# Refitting a nanobody to ribosome modulation factor, mutation by mutation

The target is ribosome modulation factor from Pseudomonadaceae, and the binder is a 121-residue nanobody. Nothing here was tested at the bench: the structures and the effects of every mutation are a prediction model's output.

Target sequence: MTHSEKDQHWSLESLTKAYQQGYMAGLAGHSSQTQPFDASVPAAAWEAGWVDGEGQRRLSEEKLNRTPAADNPSANRKRA

Starting binder sequence: QVQLVESGGGLVQAGGSLRLSCAASGFTGTIFLMRWYRQAPGKEREWVAAILGDNDLTYYADSVKGRFTISRDNAKNTVYLQMNSLKPEDTAVYYCNVKILSPDNKLDDYWGQGTQVTVSA

Backbone model:
Amino acid sequence: MTHSEKDQHWSLESLTKAYQQGYMAGLAGHSSQTQPFDASVPAAAWEAGWVDGEGQRRLSEEKLNRTPAADNPSANRKRA
Amino acid sequence: QVQLVESGGGLVQAGGSLRLSCAASGFTGTIFLMRWYRQAPGKEREWVAAILGDNDLTYYADSVKGRFTISRDNAKNTVYLQMNSLKPEDTAVYYCNVKILSPDNKLDDYWGQGTQVTVSA
């Protein structure tokens, strides 16, 4: 049985880029099924980023939905 | 074989600071990603911060941005979480997560045991 993936060496740089792509996709609310890699290692790096970005997106949505405009004058600050 | 040793948790007053550490040992390969998560009683586990092993890029949940800083020391294979301006809602067990690119070309995932952070009002 031949598994050419076992012979490949993935650089940290390439996996970092995969993570970053996944993070942006999760943050944007895209499905995890949109991961673009055929090979399992960069796919796993992308998925790790997606989980983190989706986590950030979910936390931001919870905060926004819980800030009633009439009840929270300080929410008008518009600060990051 | 692989061990993650977390430390630095404790009890602190609101407005105070703590520094968490997580030291990884017993592995082969290269650390790709180090993360912190937290879980308060009765709540789902929540992502807090991440740092990449290649270039030290950092990512933060909005709830901690500007107050927490993730960093690492490559020589010690240790990730840190500096927590400033602590609030009672930061009370949780904090978990270290490390992903390692093994020499056999796999991403292996490891979790620490957790360290308690309690912030009193």

Residues are numbered sequentially along each chain, not by an antibody scheme.

## The site

Ribosome modulation factor is a small protein that helps bacteria put ribosomes into storage when growth slows. The modelled site combines a polar loop (target E5 to W10), a helix showing L12, L15, T16, Y19 and Y23, and a second helical stretch with V41, A44, A45, A48 and D52.

In the starting binder, CDR1 places F32 against target L12, L15 and A45, and R35 in a salt bridge with target D52. In CDR2, L52 and Y59 cover target Y19. In CDR3, L101 touches L15, N105 touches W10, and L107 sits against V41, A44 and A45. Framework residues W47 and E44 reach the far end, where E44 pairs with target R58. This binder is the first template.

## R35P and L101I

The R35P/L101I variant's engagement with the target likely fades, and by a large margin. In the template, R35 in CDR1 pairs with target D52, while L101 in CDR3 rests on target L15. The model finds no credible placement for the variant, so its new contacts cannot be read. Proline cannot carry arginine's positive charge, which may explain part of the loss; the share due to L101I is unknown. The template stays.

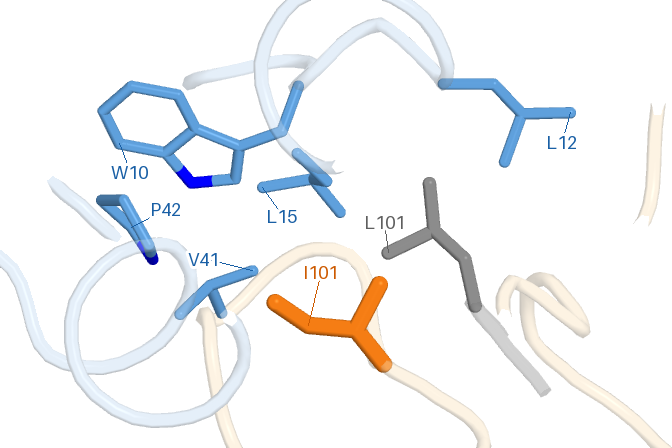
Close-up of L101I laid onto the earlier design's pose, with the old side chain in gray, the new one in orange, and target residues W10, L12, L15, V41 and P42 in blue. Each close-up shows one of several predicted models, with close polar atoms joined by dashes; a bond that most other predictions lack is treated as absent in the text.

## L57Y and N105L

The binder with L57Y and N105L is predicted to underperform the template by a wide margin. L57, in CDR2, only grazes target Q20, whereas N105, in CDR3, lies against target W10. With both replaced, the predicted complex is no longer trustworthy. Leucine gives up the polar amide of N105 beside a largely polar loop, a possible reason, but the pair cannot be separated. The template is unchanged.

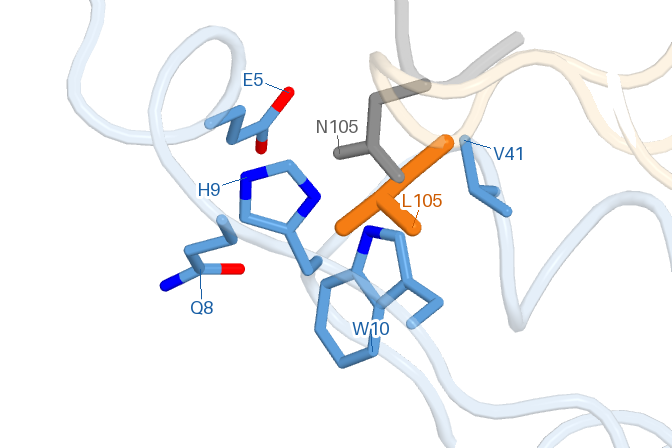
Close-up of N105L laid onto the earlier design's pose, with target residues E5, Q8, H9, W10 and V41.

## L52Q, D54T and L107N

Carrying L52Q, D54T and L107N, the binder forms a predicted interaction with the target that is far weaker than that of the template. L52 in CDR2 covers target T16 and Y19, D54 in the same loop touches L12, and L107 in CDR3 fills against V41, A44 and A45. The variant yields no reliable pose. Two of the mutations put polar side chains where greasy ones met the target, which probably costs hydrophobic contact. The template stands.

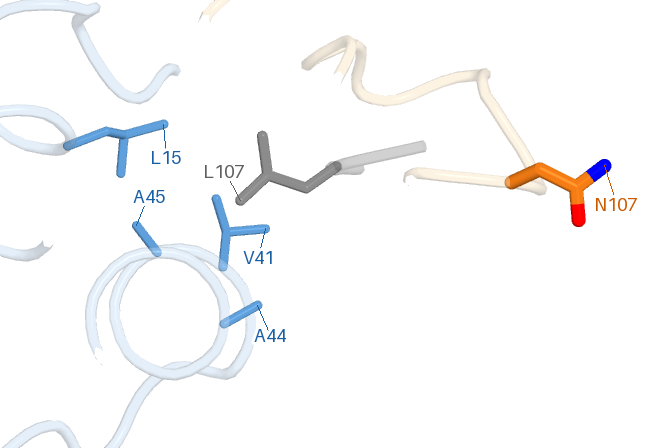
Close-up of L107N laid onto the earlier design's pose, with target residues L15, V41, A44 and A45.

## D54Y and S102T

Swapped into the template, the D54Y and S102T change is predicted to boost binding to the target. In CDR2, D54 touches only target L12; Y54 keeps that contact, adds E13 and T16, and hydrogen-bonds to E13. The larger aromatic side chain plausibly accounts for the wider contact. In CDR3, neither S102 nor T102 holds a steady contact, though neighboring L101 now also reaches L12. Both mutations carry forward in the new template.

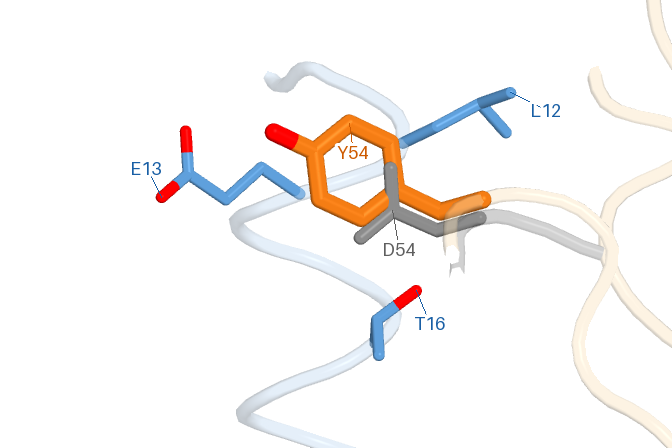
Close-up of D54Y, with target residues L12, E13 and T16.

## T30D and L101Y

T30D and L101Y together render the binder more potent at binding the target, according to the model. In CDR1, residue 30 touches target L12 before and after. In CDR3, L101 rests on L12 and L15; Y101 instead meets W10, L15 and V41, and its side chain hydrogen-bonds to the backbone of W10. Tyrosine's size and hydroxyl likely help it serve both greasy and polar neighbors. N105 loses its contact with W10, so the gain has a price. Both mutations join the template.

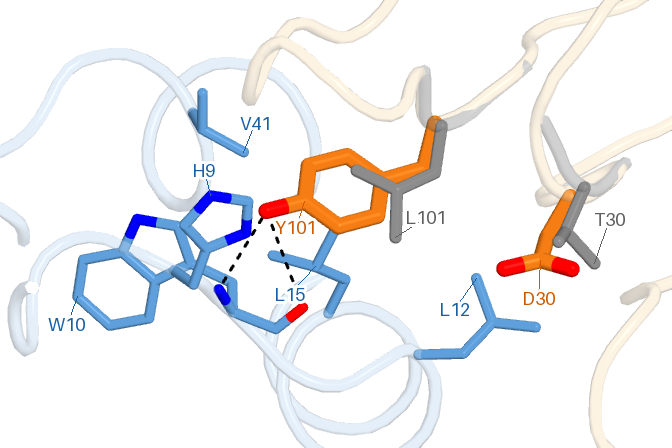
Close-up of L101Y and T30D, the old binder laid onto the new pose, with target residues H9, W10, L12, L15 and V41.

## R35L, N55Y and Y59H

The R35L/N55Y/Y59H variant's engagement with the target likely fades, and severely. R35 now pairs with target D52 and also hydrogen-bonds to the backbone of A48. In CDR2, N55 merely skirts T16 and Q20, while Y59 covers Y19 and Y23. No dependable pose emerges from the triple change. Leucine cannot form R35's salt bridge, a likely contributor, but the other two mutations may matter as well. The template holds.

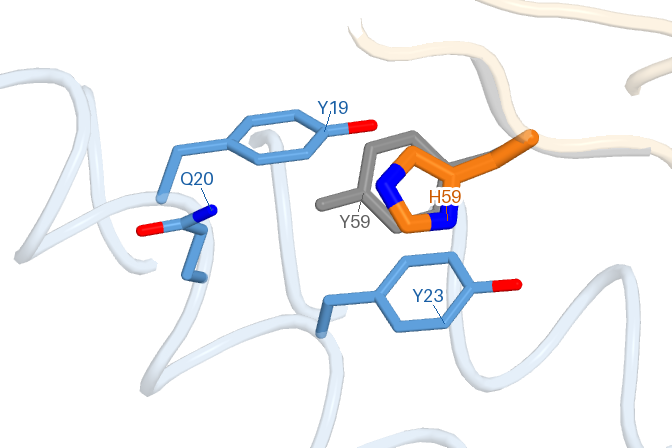
Close-up of Y59H laid onto the earlier design's pose, with target residues Y19, Q20 and Y23.

## M34Q and P103D

The binder with M34Q and P103D is predicted to match the template. M34, in CDR1, has no steady contact with the target, and neither does Q34. P103, in CDR3, just brushes target H9, and D103 loses even that. F32 picks up a contact with T16. With so little at stake at either position, a flat result is unsurprising. The template is kept.

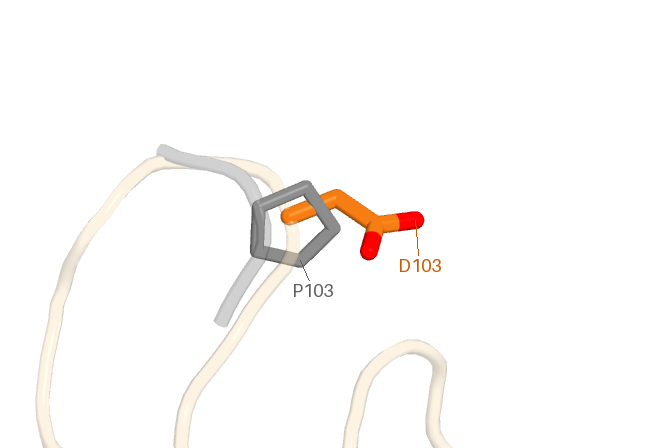
Close-up of P103D, the old binder laid onto the new pose, with no target residue close enough to be drawn.

## G53A, N55L and L57A

Carrying G53A, N55L and L57A, the binder forms an interaction with the target that is predicted to match that of the template. All three sit in CDR2 and have at most marginal contacts: A53 grazes L12, L55 loses its slight touch on T16 and Q20, and A57 still skims Q20. Elsewhere, Y101 gains contact with Q8 while R35 and N105 each lose a hydrogen bond to the target's backbone. These shifts may offset one another. The template remains.

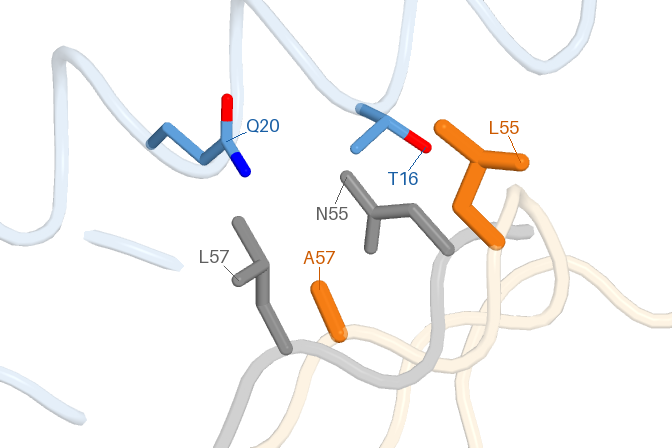
Close-up of N55L and L57A, with target residues T16 and Q20.

## I31S, Y101H and P103R

Swapped into the template, the I31S, Y101H and P103R change is predicted to impair binding to the target greatly. I31 in CDR1 and P103 in CDR3 have slight contacts that persist after mutation. The clearer difference is at 101: H101 keeps the hydrogen bond to the backbone of W10 and the contact with L15, but loses W10's side chain and V41. Histidine's smaller, more polar ring may explain that, though the three mutations are not isolated. The template stays.

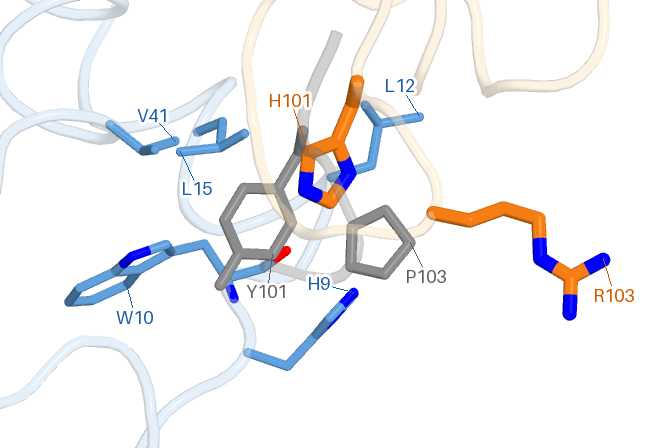
Close-up of Y101H and P103R, with target residues H9, W10, L12, L15 and V41.

## Y59E and Y101S

Y59E and Y101S together render the binder far less potent at binding the target, by the model's reckoning. Y59 in CDR2 covers target Y19 and Y23; Y101 in CDR3 spans W10, L15 and V41. The variant gives no pose worth interpreting. Both mutations remove an aromatic ring from a contact surface, a plausible cause, but which hurts more is unclear. The template is retained.

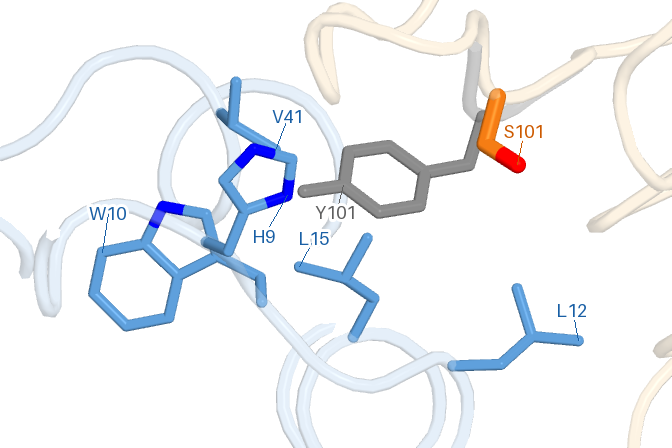
Close-up of Y101S laid onto the earlier design's pose, with target residues H9, W10, L12, L15 and V41.

## Y101R and L107F

The Y101R/L107F variant's engagement with the target likely fades, again by a large margin. Both positions are in CDR3: Y101 bridges W10, L15 and V41, and L107 nestles against V41, A44 and A45. The model cannot place the variant convincingly. Arginine brings charge to a partly greasy patch, and phenylalanine is bulkier than leucine; either could be at fault. The template stands.

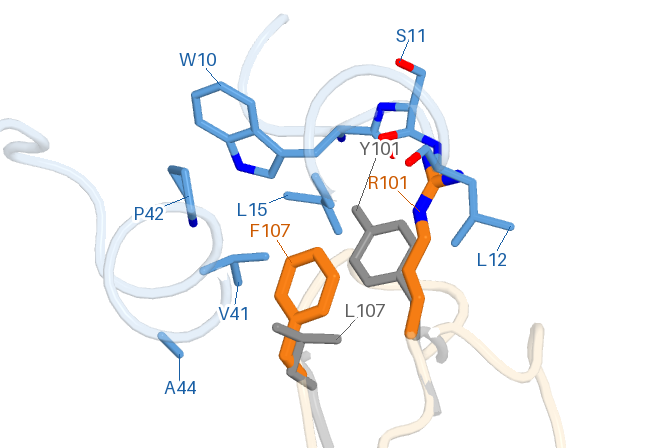
Close-up of Y101R and L107F laid onto the earlier design's pose, with target residues W10, S11, L12, L15, V41, P42 and A44.

## L57A, K99I and P103D

The binder with L57A, K99I and P103D is predicted to outbind the template. A57 still only skims target Q20, and I99 in CDR3 makes a lighter contact with A48 than K99 did. D103, by contrast, now rests on K6 and forms a backbone-to-backbone hydrogen bond with D7. That new hold on the loop is the most visible gain, but the mutations arrive together, and P103D made no such contact beside M34Q. All three enter the template.

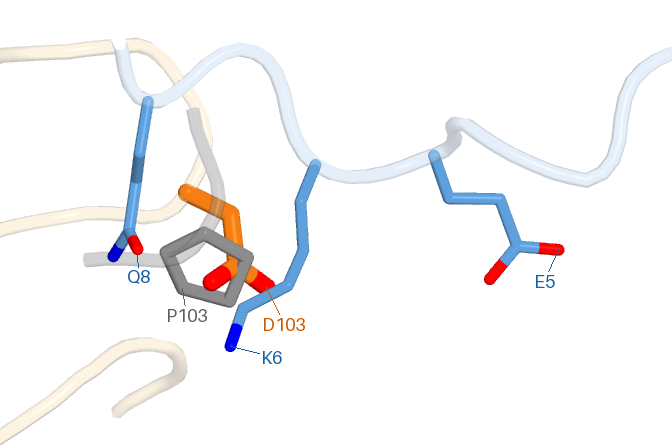
Close-up of P103D, with target residues E5, K6 and Q8.

## G53A and D104E

Carrying G53A and D104E, the binder forms an interaction with the target that is predicted to match that of the template. Residue 53, in CDR2, has no steady contact either way. D104, in CDR3, brushes target D7, and E104 does not. Glutamate preserves the charge, and there was little contact to lose. The template is unchanged.

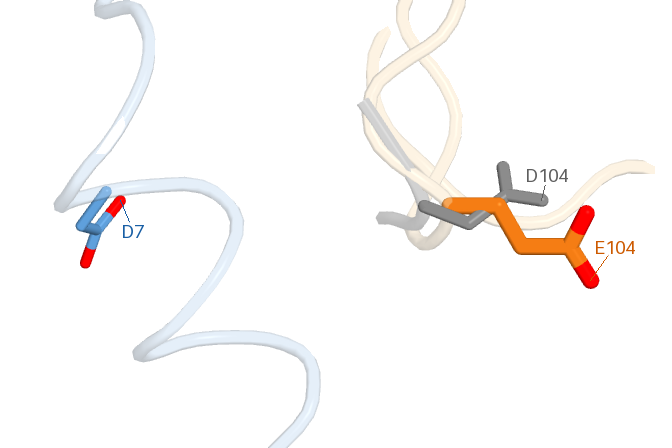
Close-up of D104E, with target residue D7.

## I31P and Y59W

Swapped into the template, the I31P and Y59W change is predicted to impair binding to the target heavily. Residue 31 grazes L12 before and after. Y59 now touches Y19 and Y23 and hydrogen-bonds to Q20; W59 meets Q20 and Y23 but loses Y19. Contacts also vanish from R35, Y54 and N105. Tryptophan's bulk may fit poorly here, though I31P could be responsible too. The template holds.

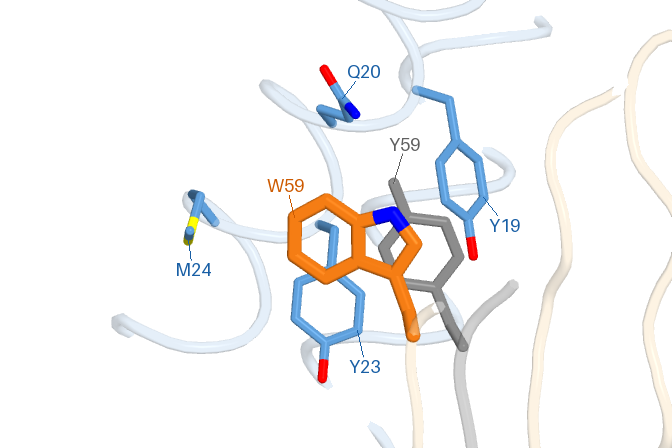
Close-up of Y59W, with target residues Y19, Q20, Y23 and M24.

## Y59L and D103Y

Y59L and D103Y together render the binder neither more nor less potent at binding the target, the model suggests. L59 gives up the hydrogen bond to Q20 but still covers Y19 and Y23. Y103 keeps both the contact with K6 and the backbone pairing with D7. Leucine is evidently greasy and large enough to preserve the main contacts at 59. The template is kept.

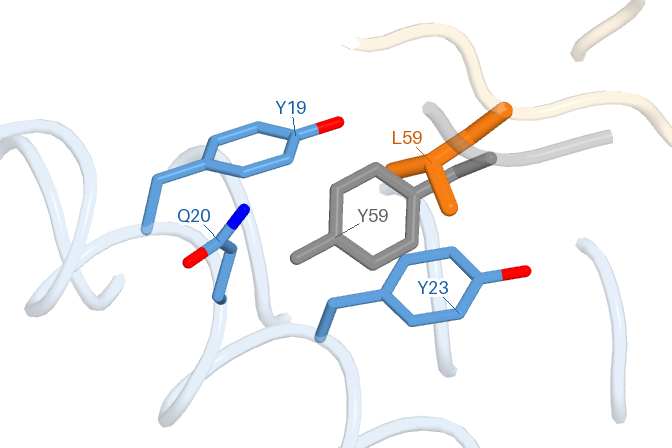
Close-up of Y59L, with target residues Y19, Q20 and Y23.

## F32I, Y54F and Y59V

The F32I/Y54F/Y59V variant's engagement with the target likely fades markedly, and the pose shifts. I32 in CDR1 loses target A45, F54 loses the hydrogen bond to E13, and V59 keeps Y23 but not Y19. Y101 and N105 also drop contacts. Smaller side chains at 32 and 59 probably cover less of the target, but the losses cannot be apportioned. The template remains.

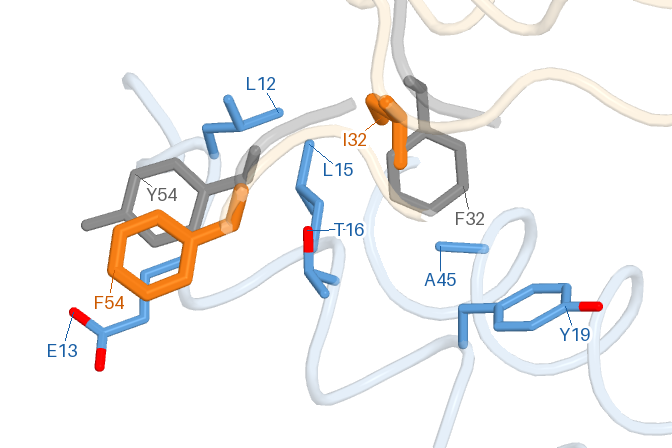
Close-up of F32I and Y54F, with target residues L12, E13, L15, T16, Y19 and A45.

## N55I and Y59D

The binder with N55I and Y59D is predicted to underperform the template by a wide margin. I55 gains a proper contact with T16, but L52 and Y54 lose theirs with the same residue. D59 trades its broad contact with Y19 and Y23 for a hydrogen bond to Y23. A small, charged side chain likely makes a poor substitute for tyrosine there. The template stays.

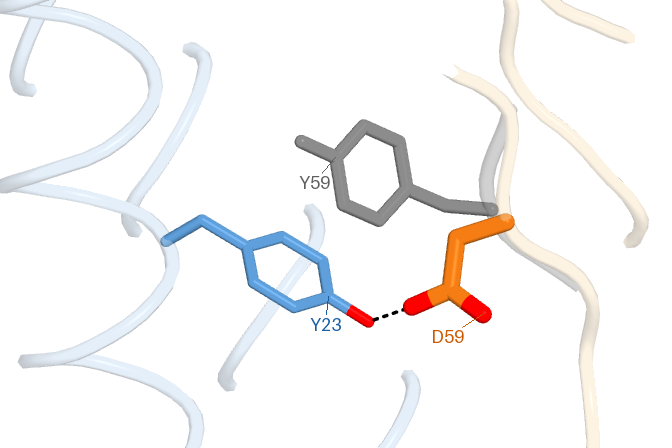
Close-up of Y59D, the old binder laid onto the new pose, with target residue Y23.

## Y54I and D103S

Carrying Y54I and D103S, the binder forms a predicted interaction with the target that is weaker than that of the template, a plain loss rather than a drastic one. I54 still touches L12 and E13 but gives up T16 and the hydrogen bond to E13. S103 releases the K6 and D7 loop altogether. Isoleucine lacks tyrosine's hydroxyl, which fits the lost bond; either mutation could drive the decline. The template stands.

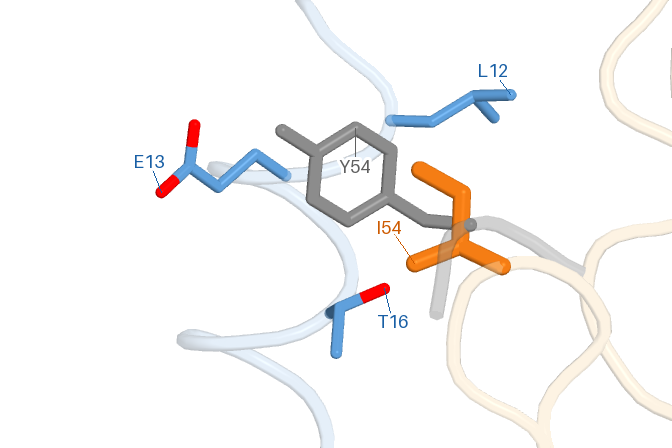
Close-up of Y54I, with target residues L12, E13 and T16.

## L33V, R35S and Y101F

Swapped into the template, the L33V, R35S and Y101F change is predicted to impair binding to the target greatly, and the binder settles in a different pose. V33 loses Y19, and S35 loses both D52 and A48. Y101 had spanned Q8, W10, L12, L15 and V41 while bonding to the backbone of H9 and W10; F101 lands on Y19 and A48 instead. Serine's lack of charge explains the missing salt bridge, but not which mutation displaces the binder. The template is kept.

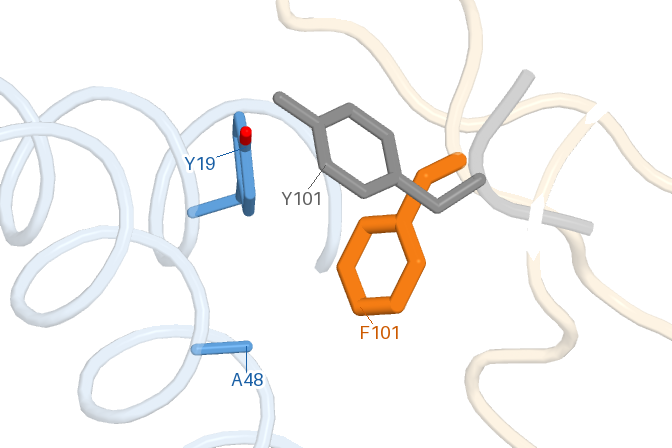
Close-up of Y101F, the old binder laid onto the new pose, with target residues Y19 and A48.

## The best design

The best design is therefore the template set by L57A, K99I and P103D, which also carries D54Y, S102T, T30D and L101Y. It is predicted to bind far better than the starting binder, with a confident modelled interface.

Final binder sequence: QVQLVESGGGLVQAGGSLRLSCAASGFTGDIFLMRWYRQAPGKEREWVAAILGYNDATYYADSVKGRFTISRDNAKNTVYLQMNSLKPEDTAVYYCNVIIYTDDNKLDDYWGQGTQVTVSA

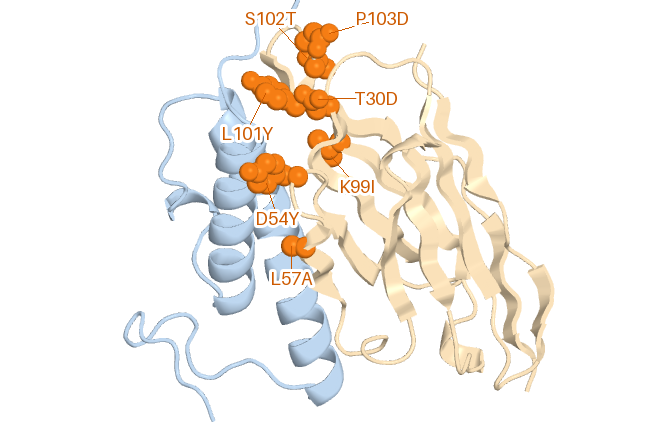
The whole final complex, with the target in pale blue, the binder in pale orange, and the side chains that differ from the start as orange spheres.

## What this target wants from a binder

The predictions favor a greasy, partly aromatic center with polar contacts around it. Position 101 appears to want tyrosine, which reaches W10, L15 and V41 and bonds to the loop's backbone. Isoleucine, histidine, serine, arginine and phenylalanine all sit in much weaker variants, though always with other mutations. Position 54 also favors tyrosine, for L12, E13 and T16; threonine, phenylalanine and isoleucine appear only in losing combinations.

Position 59 needs a side chain that covers both Y19 and Y23. Tyrosine does so and leucine seems an adequate stand-in, while histidine, glutamate, tryptophan, valine and aspartate all accompany large losses. F32 and L107 fill the greasy surface around A45, and their tested replacements fare badly in company. R35 is best left as arginine facing D52: proline, leucine and serine each coincide with a collapse.

At the polar loop, residue 103 is worth using when it can hold K6 and D7. Aspartate and tyrosine both manage this in the later template, whereas serine does not. N105, which meets Q8 and H9 in the best design, is a sensible residue to keep. Positions 34, 53 and 104 tolerate the changes tried and offer little leverage; 57 accepts alanine.

The main things to avoid are removing the charge at 35, shrinking or charging 59, and replacing the tyrosine at 101. Because nearly every variant combines mutations, these are leanings from predictions, and single mutations would be the natural way to test them.